Researcher: The target is a bacterial ACT domain-containing protein: MPQQLILTVIARDRPGVVEAVAEAVSFSEGNWIDSAMSRLGGEFAGIVRIQVPDDHVEGLTRALCDLAGEGISVTWRQAETGGGTIGTAAHLAVTGQDHAGIVRDVSRILAANGVSVEDLRTEVFSGSMSGEAMFSADAEVILPDGLDVDDLRDALELIAHDIMVDIDLKELEGQSN

The starting minibinder is: SIEREIGRLLSRLFEETPGFTAAAMARYVARELERNGLGILSADELKELYEQSISPFAFFRTLLRILVAAANN

Predicted starting complex, target first:
Amino acid sequence: MPQQLILTVIARDRPGVVEAVAEAVSFSEGNWIDSAMSRLGGEFAGIVRIQVPDDHVEGLTRALCDLAGEGISVTWRQAETGGGTIGTAAHLAVTGQDHAGIVRDVSRILAANGVSVEDLRTEVFSGSMSGEAMFSADAEVILPDGLDVDDLRDALELIAHDIMVDIDLKELEGQSN
Amino acid sequence: SIEREIGRLLSRLFEETPGFTAAAMARYVARELERNGLGILSADELKELYEQSISPFAFFRTLLRILVAAANN
Repeated sequence: MPQQLILTVIARDRPGVVEAVAEAVSFSEGNWIDSAMSRLGGEFAGIVRIQVPDDHVEGLTRALCDLAGEGISVTWRQAETGGGTIGTAAHLAVTGQDHAGIVRDVSRILAANGVSVEDLRTEVFSGSMSGEAMFSADAEVILPDGLDVDDLRDALELIAHDIMVDIDLKELEGQSN
Repeated sequence: SIEREIGRLLSRLFEETPGFTAAAMARYVARELERNGLGILSADELKELYEQSISPFAFFRTLLRILVAAANN
């Protein structure tokens, strides 16, 4: 009987990290279902959902532990079934002068309104005109059914003013592609 | 496919050999490969391959690549 595992992968960035994990999964007759993985600051990290036969789980976990010798740290847990997020997809963009607390303050508003973050990318960079540290965030979020989007925009606008950033929220139409 | 069949064999051997020494691994793997028509490496070659490998999984991963390449020639 197959089961699903969530793998957490952390490694110093190099070619072949995904290949090594995928080989271990395939060697144990596992199937790679979905994943979210990224490079950041010389590191590679992410999560992977796989399906594996029950009688191969022990072999799989030994193979994953062996990857530590190649600089690839993998942990795992049993995946819970179900649990897709229901709602309207939206894009959230934040830009402005960098300072502590931007992500905390914005994420508080999202959490208070039941908004799920599906993907978040942030960076700090030098502004071309001033050379000051600038902050940028781009997030894909799910707005729960029944949320008054204009109320959310108003809350985001108030915090944007208080912390001196620009925040834009754009609902995404249902995507076919 | 021949790759899938070789992979299943090697996965089984990996699962059957926790904690094996290089000598024991080489003897066991050489025997099982010969029984399955895949005896293209001597026990000495397998022992050397195992000793050069970072881990038991790395040994079997490399062995899989060798055997699949040989089967495709």

The structures and effects we discuss are a model's predictions, plausible but not verified by measurement.

Does changing the binder's proline 18 to asparagine and alanine 58 to glycine do anything to binding?

Modeller: Yes, it is predicted to weaken it. In the binder's loop, Asn18 hydrogen-bonds to target Arg62, which proline only grazes. But Gly58 gives up a faint contact with target Glu70, and binder Glu15 loses its hydrogen bond to target His56. Glycine may also loosen helix 4. The starting design remains our template.

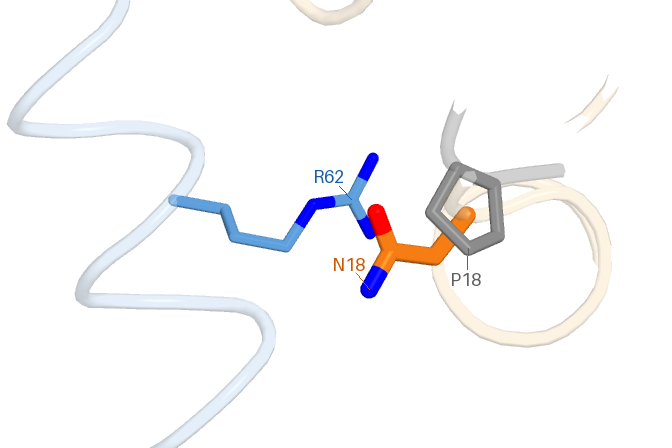
Proline 18 to asparagine beside target Arg62, with the old side chain gray, the new one orange and the target blue. These views use one predicted model apiece and draw its polar contacts as dashes; the text goes by what most predictions agree on, which may be fewer bonds.

Researcher: Tighter or looser binding after phenylalanine 57 to tyrosine and arginine 61 to leucine?

Modeller: Much looser, with no reliable placement predicted. In the template's helix 4, Phe57 rests against target Ala24, Phe27, Ala63, Asp66 and Leu67, while Arg61 forms a salt bridge with target Glu70. Leucine cannot make that bridge, though this mutant alone cannot separate the mutations.

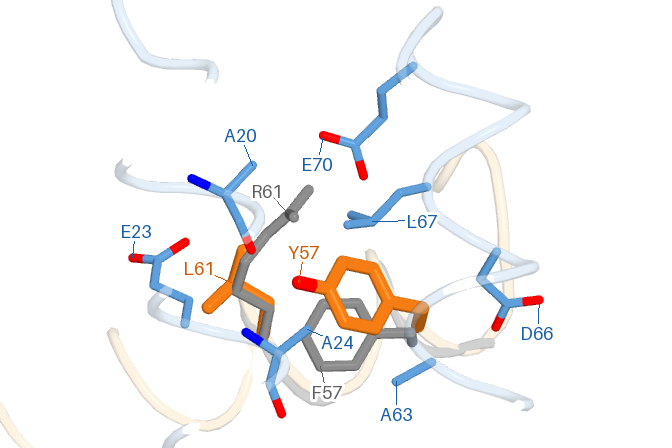
Phenylalanine 57 to tyrosine and arginine 61 to leucine, overlaid on the template's pose near target Ala24, Leu67 and Glu70.

Researcher: Is glycine 7 to arginine with leucine 64 to methionine a gain-of-affinity pair?

Modeller: Yes, predicted affinity improves. Both old residues hardly reach target Phe27, whereas Arg7 from helix 1 and Met64 from helix 4 lie against it. Arg7 and neighboring Arg8 also gain salt bridges to target Glu29. Better burial of the ring and charge pairing may both help. This becomes the template.

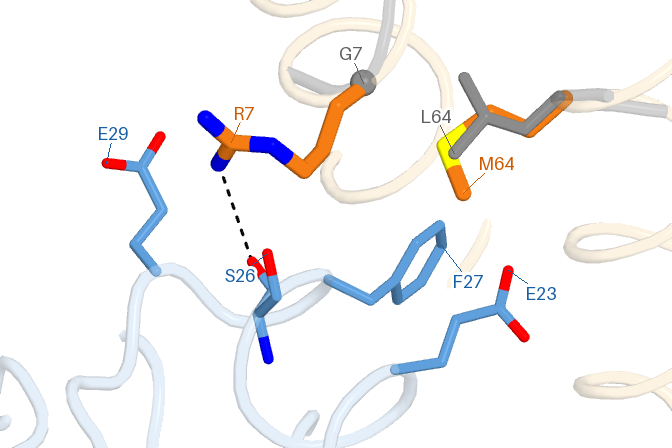
Glycine 7 to arginine and leucine 64 to methionine around target Phe27 and Glu29.

Researcher: Do phenylalanine 60 to methionine and arginine 61 to glutamate undermine what the template does well?

Modeller: Yes, severely: the model finds no convincing complex. Binder Phe60 normally contacts target Phe27, and Arg61 touches target Glu23 while pairing with Glu70. The mutant removes an aromatic partner and puts a negative charge near two acids, either of which could be costly.

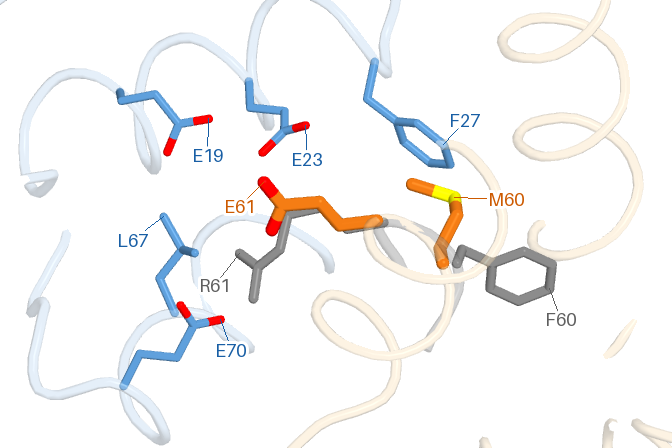
Phenylalanine 60 to methionine and arginine 61 to glutamate, overlaid on the template's pose near target Glu23, Phe27 and Glu70.

Researcher: Relative to the template, is the mutant with serine 11 to asparagine and phenylalanine 14 to arginine tighter or looser?

Modeller: Far looser in the prediction, and its placement is uncertain. In helix 1, Ser11 hydrogen-bonds to the backbone of target Phe27, and Phe14 lies across target Phe27, Gly59, Arg62 and Ala63. Arginine probably suits that largely nonpolar patch poorly, and asparagine may not reproduce serine's bond.

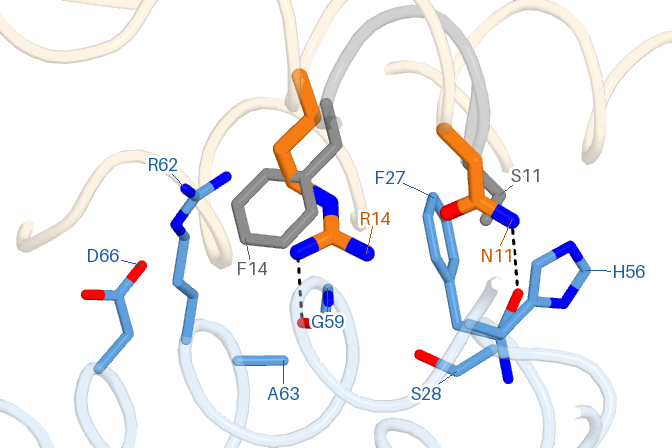
Serine 11 to asparagine and phenylalanine 14 to arginine near target Phe27, Gly59, Arg62 and Ala63.

Researcher: Do arginine 8 to valine and phenylalanine 14 to valine affect binding at all?

Modeller: Yes, they are expected to weaken it greatly, leaving no dependable pose. Val8 cannot keep the salt bridge to target Glu29. Val14 is hydrophobic, but probably too short to cover the patch that the ring spans.

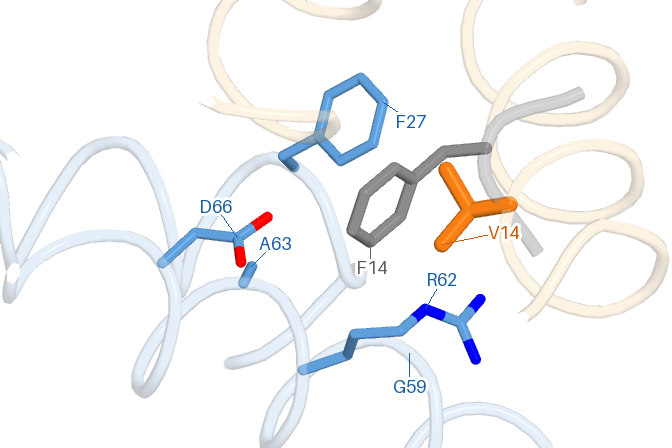
Phenylalanine 14 to valine near target Phe27, Gly59, Arg62 and Ala63.

Researcher: Tighter or looser after leucine 10 to glutamate and phenylalanine 57 to leucine?

Modeller: Much looser by prediction, and the binder finds no settled position. Both original residues touch target Phe27. Glu10 would bring a charge against that ring, while Leu57 offers less surface to the patch around target Ala24 and Leu67. Either could explain it.

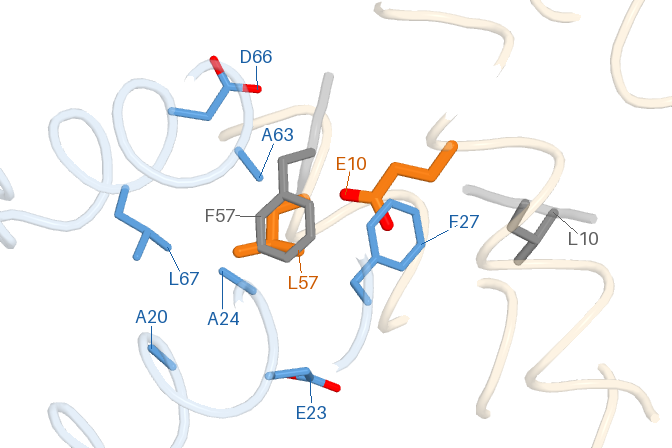
Leucine 10 to glutamate and phenylalanine 57 to leucine, overlaid on the template's pose near target Ala24, Phe27 and Leu67.

Researcher: Does threonine 21 to serine with phenylalanine 57 to tyrosine give a gain in affinity?

Modeller: Yes, computed affinity rises. Tyr57 keeps phenylalanine's contacts, including a backbone hydrogen bond to target Asp66, and adds a hydrogen bond to the backbone of target Ala24. That is the likelier cause, since loop position 21 makes no lasting target contact with either residue. It also suggests that losing Arg61 hurt the earlier tyrosine mutant. Both mutations join the template.

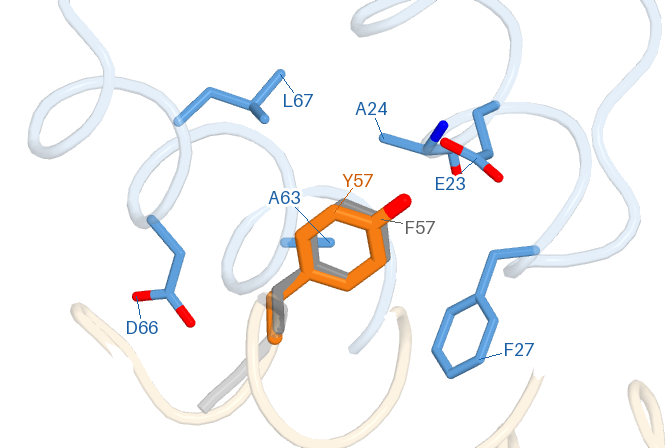
Phenylalanine 57 to tyrosine among target Ala24, Phe27, Ala63, Asp66 and Leu67.

Researcher: Do serine 11 to valine and proline 18 to tyrosine undermine the template?

Modeller: Yes, predicted binding weakens. Val11 touches target Phe27 and His56 but lacks the hydroxyl that bonds to the Phe27 backbone. Tyr18 leans on target Arg62, while binder Phe14 loses its backbone hydrogen bond to that residue. The added packing apparently does not repay the lost bonds.

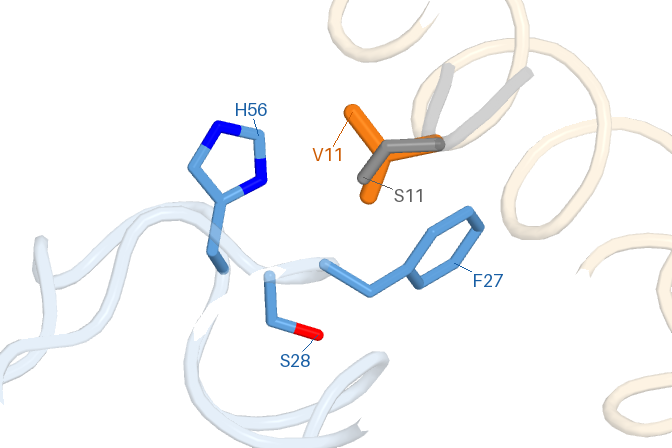
Serine 11 to valine near target Phe27, Ser28 and His56.

Researcher: Against the template, is the mutant with proline 18 to glutamate and tyrosine 57 to phenylalanine tighter or looser?

Modeller: Looser, the model says. Glu18 gains a salt bridge with target Arg62, but Phe57 cannot hydrogen-bond to target Ala24. Binder Glu15 also loses its bond to target His56, though it now touches Gly59. A new salt bridge does not guarantee a better interface.

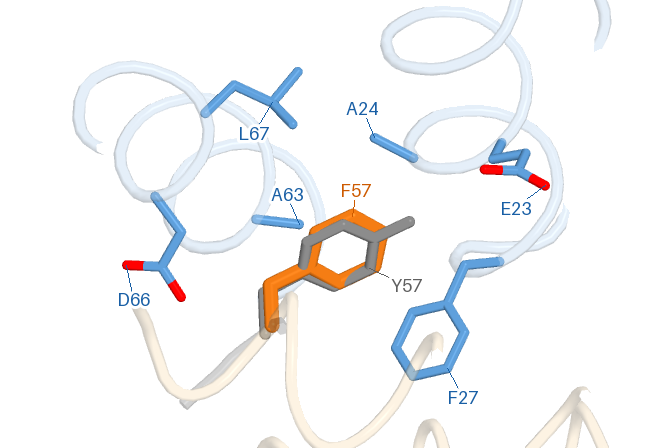
Tyrosine 57 to phenylalanine near target Ala24, Phe27 and Leu67.

Researcher: Does proline 18 to phenylalanine, again with tyrosine 57 to phenylalanine, do anything to binding?

Modeller: Yes, it lowers predicted affinity. Phe18 settles against target Arg62, and binder Arg61 gains a salt bridge to target Glu23. However, the hydrogen bonds from binder positions 14, 15 and 57 to target Arg62, His56 and Ala24, respectively, disappear, which plausibly outweighs the gains.

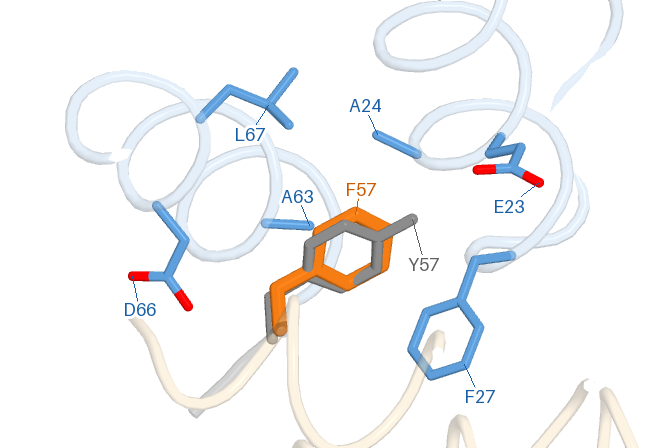
Tyrosine 57 to phenylalanine among target Glu23, Ala24, Ala63 and Asp66.

Researcher: Tighter or looser after leucine 10 to valine and proline 18 to alanine?

Modeller: Tighter, as modelled. Val10 contacts target Phe27 just as leucine does, and Ala18, like proline, only brushes target Arg62. The contacts do not explain the gain, and neither mutation can take the credit alone. This is the new template.

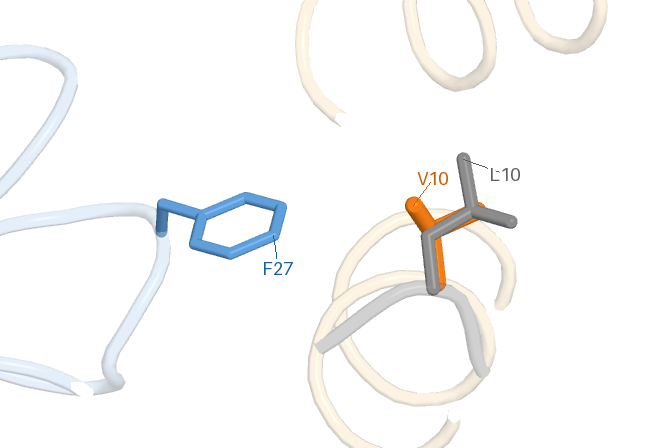
Leucine 10 to valine beside target Phe27.

Researcher: Is phenylalanine 14 to asparagine with methionine 64 to proline a gain-of-affinity pair?

Modeller: No, predicted affinity falls sharply, and no trustworthy pose emerges. Both original residues help cover target Phe27. Small, polar Asn14 is an unlikely substitute for a ring, and Pro64 probably distorts helix 4.

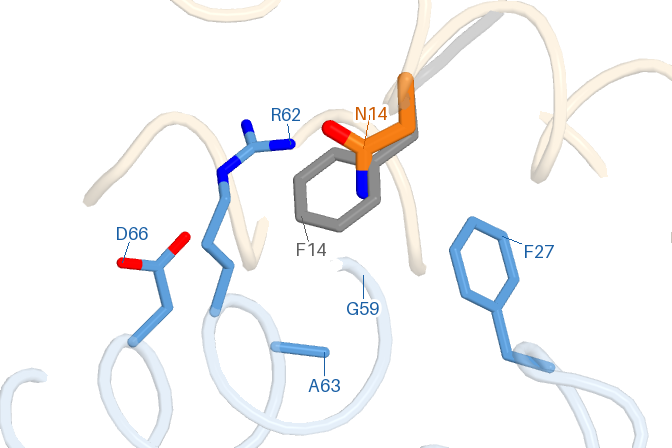
Phenylalanine 14 to asparagine, overlaid on the template's pose near target Phe27, Arg62 and Ala63.

Researcher: Do glutamate 15 to aspartate and alanine 18 to arginine undermine the template?

Modeller: Yes, binding is expected to suffer. At the end of helix 1, Glu15 hydrogen-bonds to target His56 and rests on Gly59. Asp15 loses the bond, presumably because it is shorter. Arg18 pairs with target Glu58 but also sits close to target Arg62, where like charges may repel.

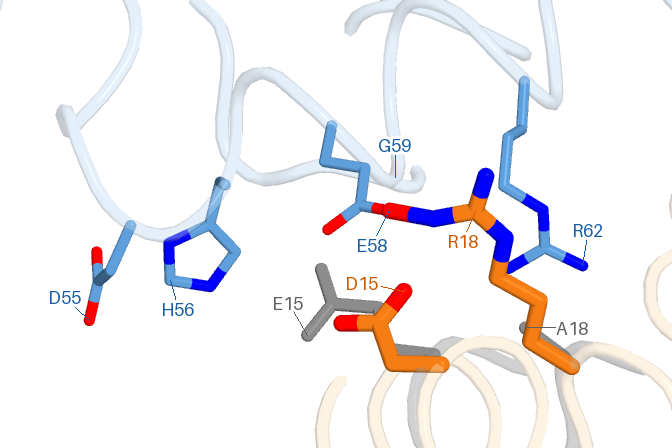
Glutamate 15 to aspartate and alanine 18 to arginine near target His56, Glu58, Gly59 and Arg62.

Researcher: Relative to the template, is the mutant with glutamate 15 to tyrosine and arginine 65 to asparagine tighter or looser?

Modeller: Far looser, by prediction. Tyr15 exchanges the bond to target His56 for one to Glu58. In helix 4, Arg65 forms salt bridges with target Glu19 and Glu23, whereas Asn65 makes no stable contact. Binder Arg7 also loses its bridge to target Glu29. So much lost charge pairing could account for the drop.

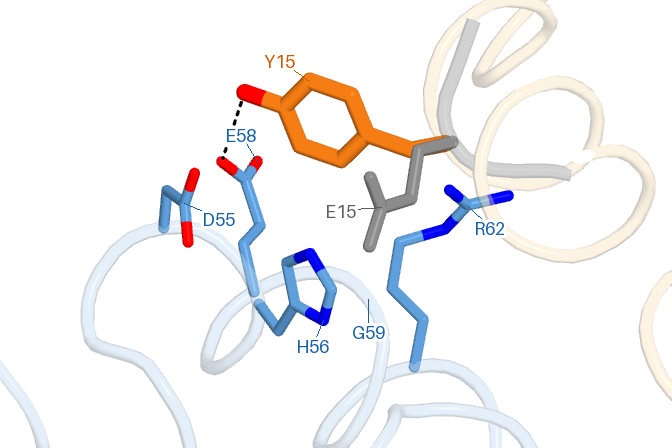
Glutamate 15 to tyrosine near target His56, Glu58 and Gly59.

Researcher: Do alanine 18 to leucine and methionine 64 to phenylalanine change binding at all?

Modeller: Yes, they weaken it in the model. Leu18 touches target Glu58 and Arg62, but binder Phe14 loses its backbone bond to Arg62. Phe64 does not keep methionine's contact with target Phe27, perhaps because a rigid ring fits there less easily.

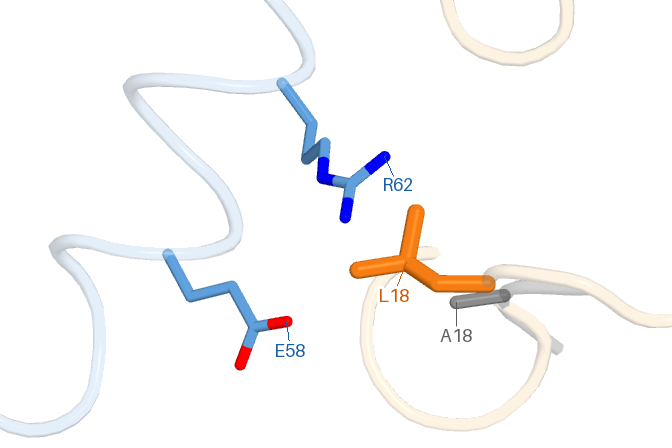
Alanine 18 to leucine beside target Glu58 and Arg62.

Researcher: Which design comes out best?

Modeller: The one carrying Arg7, Val10, Ala18, Ser21, Tyr57 and Met64, which is predicted to bind far better than the start, with a confidently modelled interface: SIEREIRRLVSRLFEETAGFSAAAMARYVARELERNGLGILSADELKELYEQSISPYAFFRTLMRILVAAANN

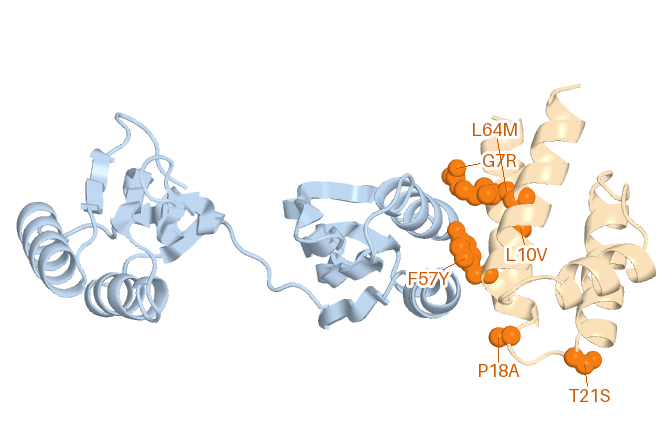
The final complex, with the target pale blue, the binder pale orange and side chains that differ from the start as orange spheres.

Researcher: What does this target want from a binder?

Modeller: The predictions favor enclosing target Phe27 with binder helices 1 and 4. That means aromatic rings at 14 and 57, preferably tyrosine at 57 to reach the target's Ala24 backbone, supported by nonpolar Val10 and flexible Met64. Binder Ser11 and Glu15 supply hydrogen bonds to the target's Phe27 backbone and His56.

Around that core, they favor arginines facing the target's acids: 7 and 8 for Glu29, 61 for Glu70, and 65 for Glu19 and Glu23. Position 18 seems best kept small, since every larger replacement appears in a mutant predicted to bind more weakly, despite added contact with target Arg62.

Because the mutations come in pairs, these individual preferences are inferences. Still, the predictions argue against charges in the nonpolar core, losing the rings at 14, 57 or 60, removing the interface arginines, and putting glycine or proline in helix 4.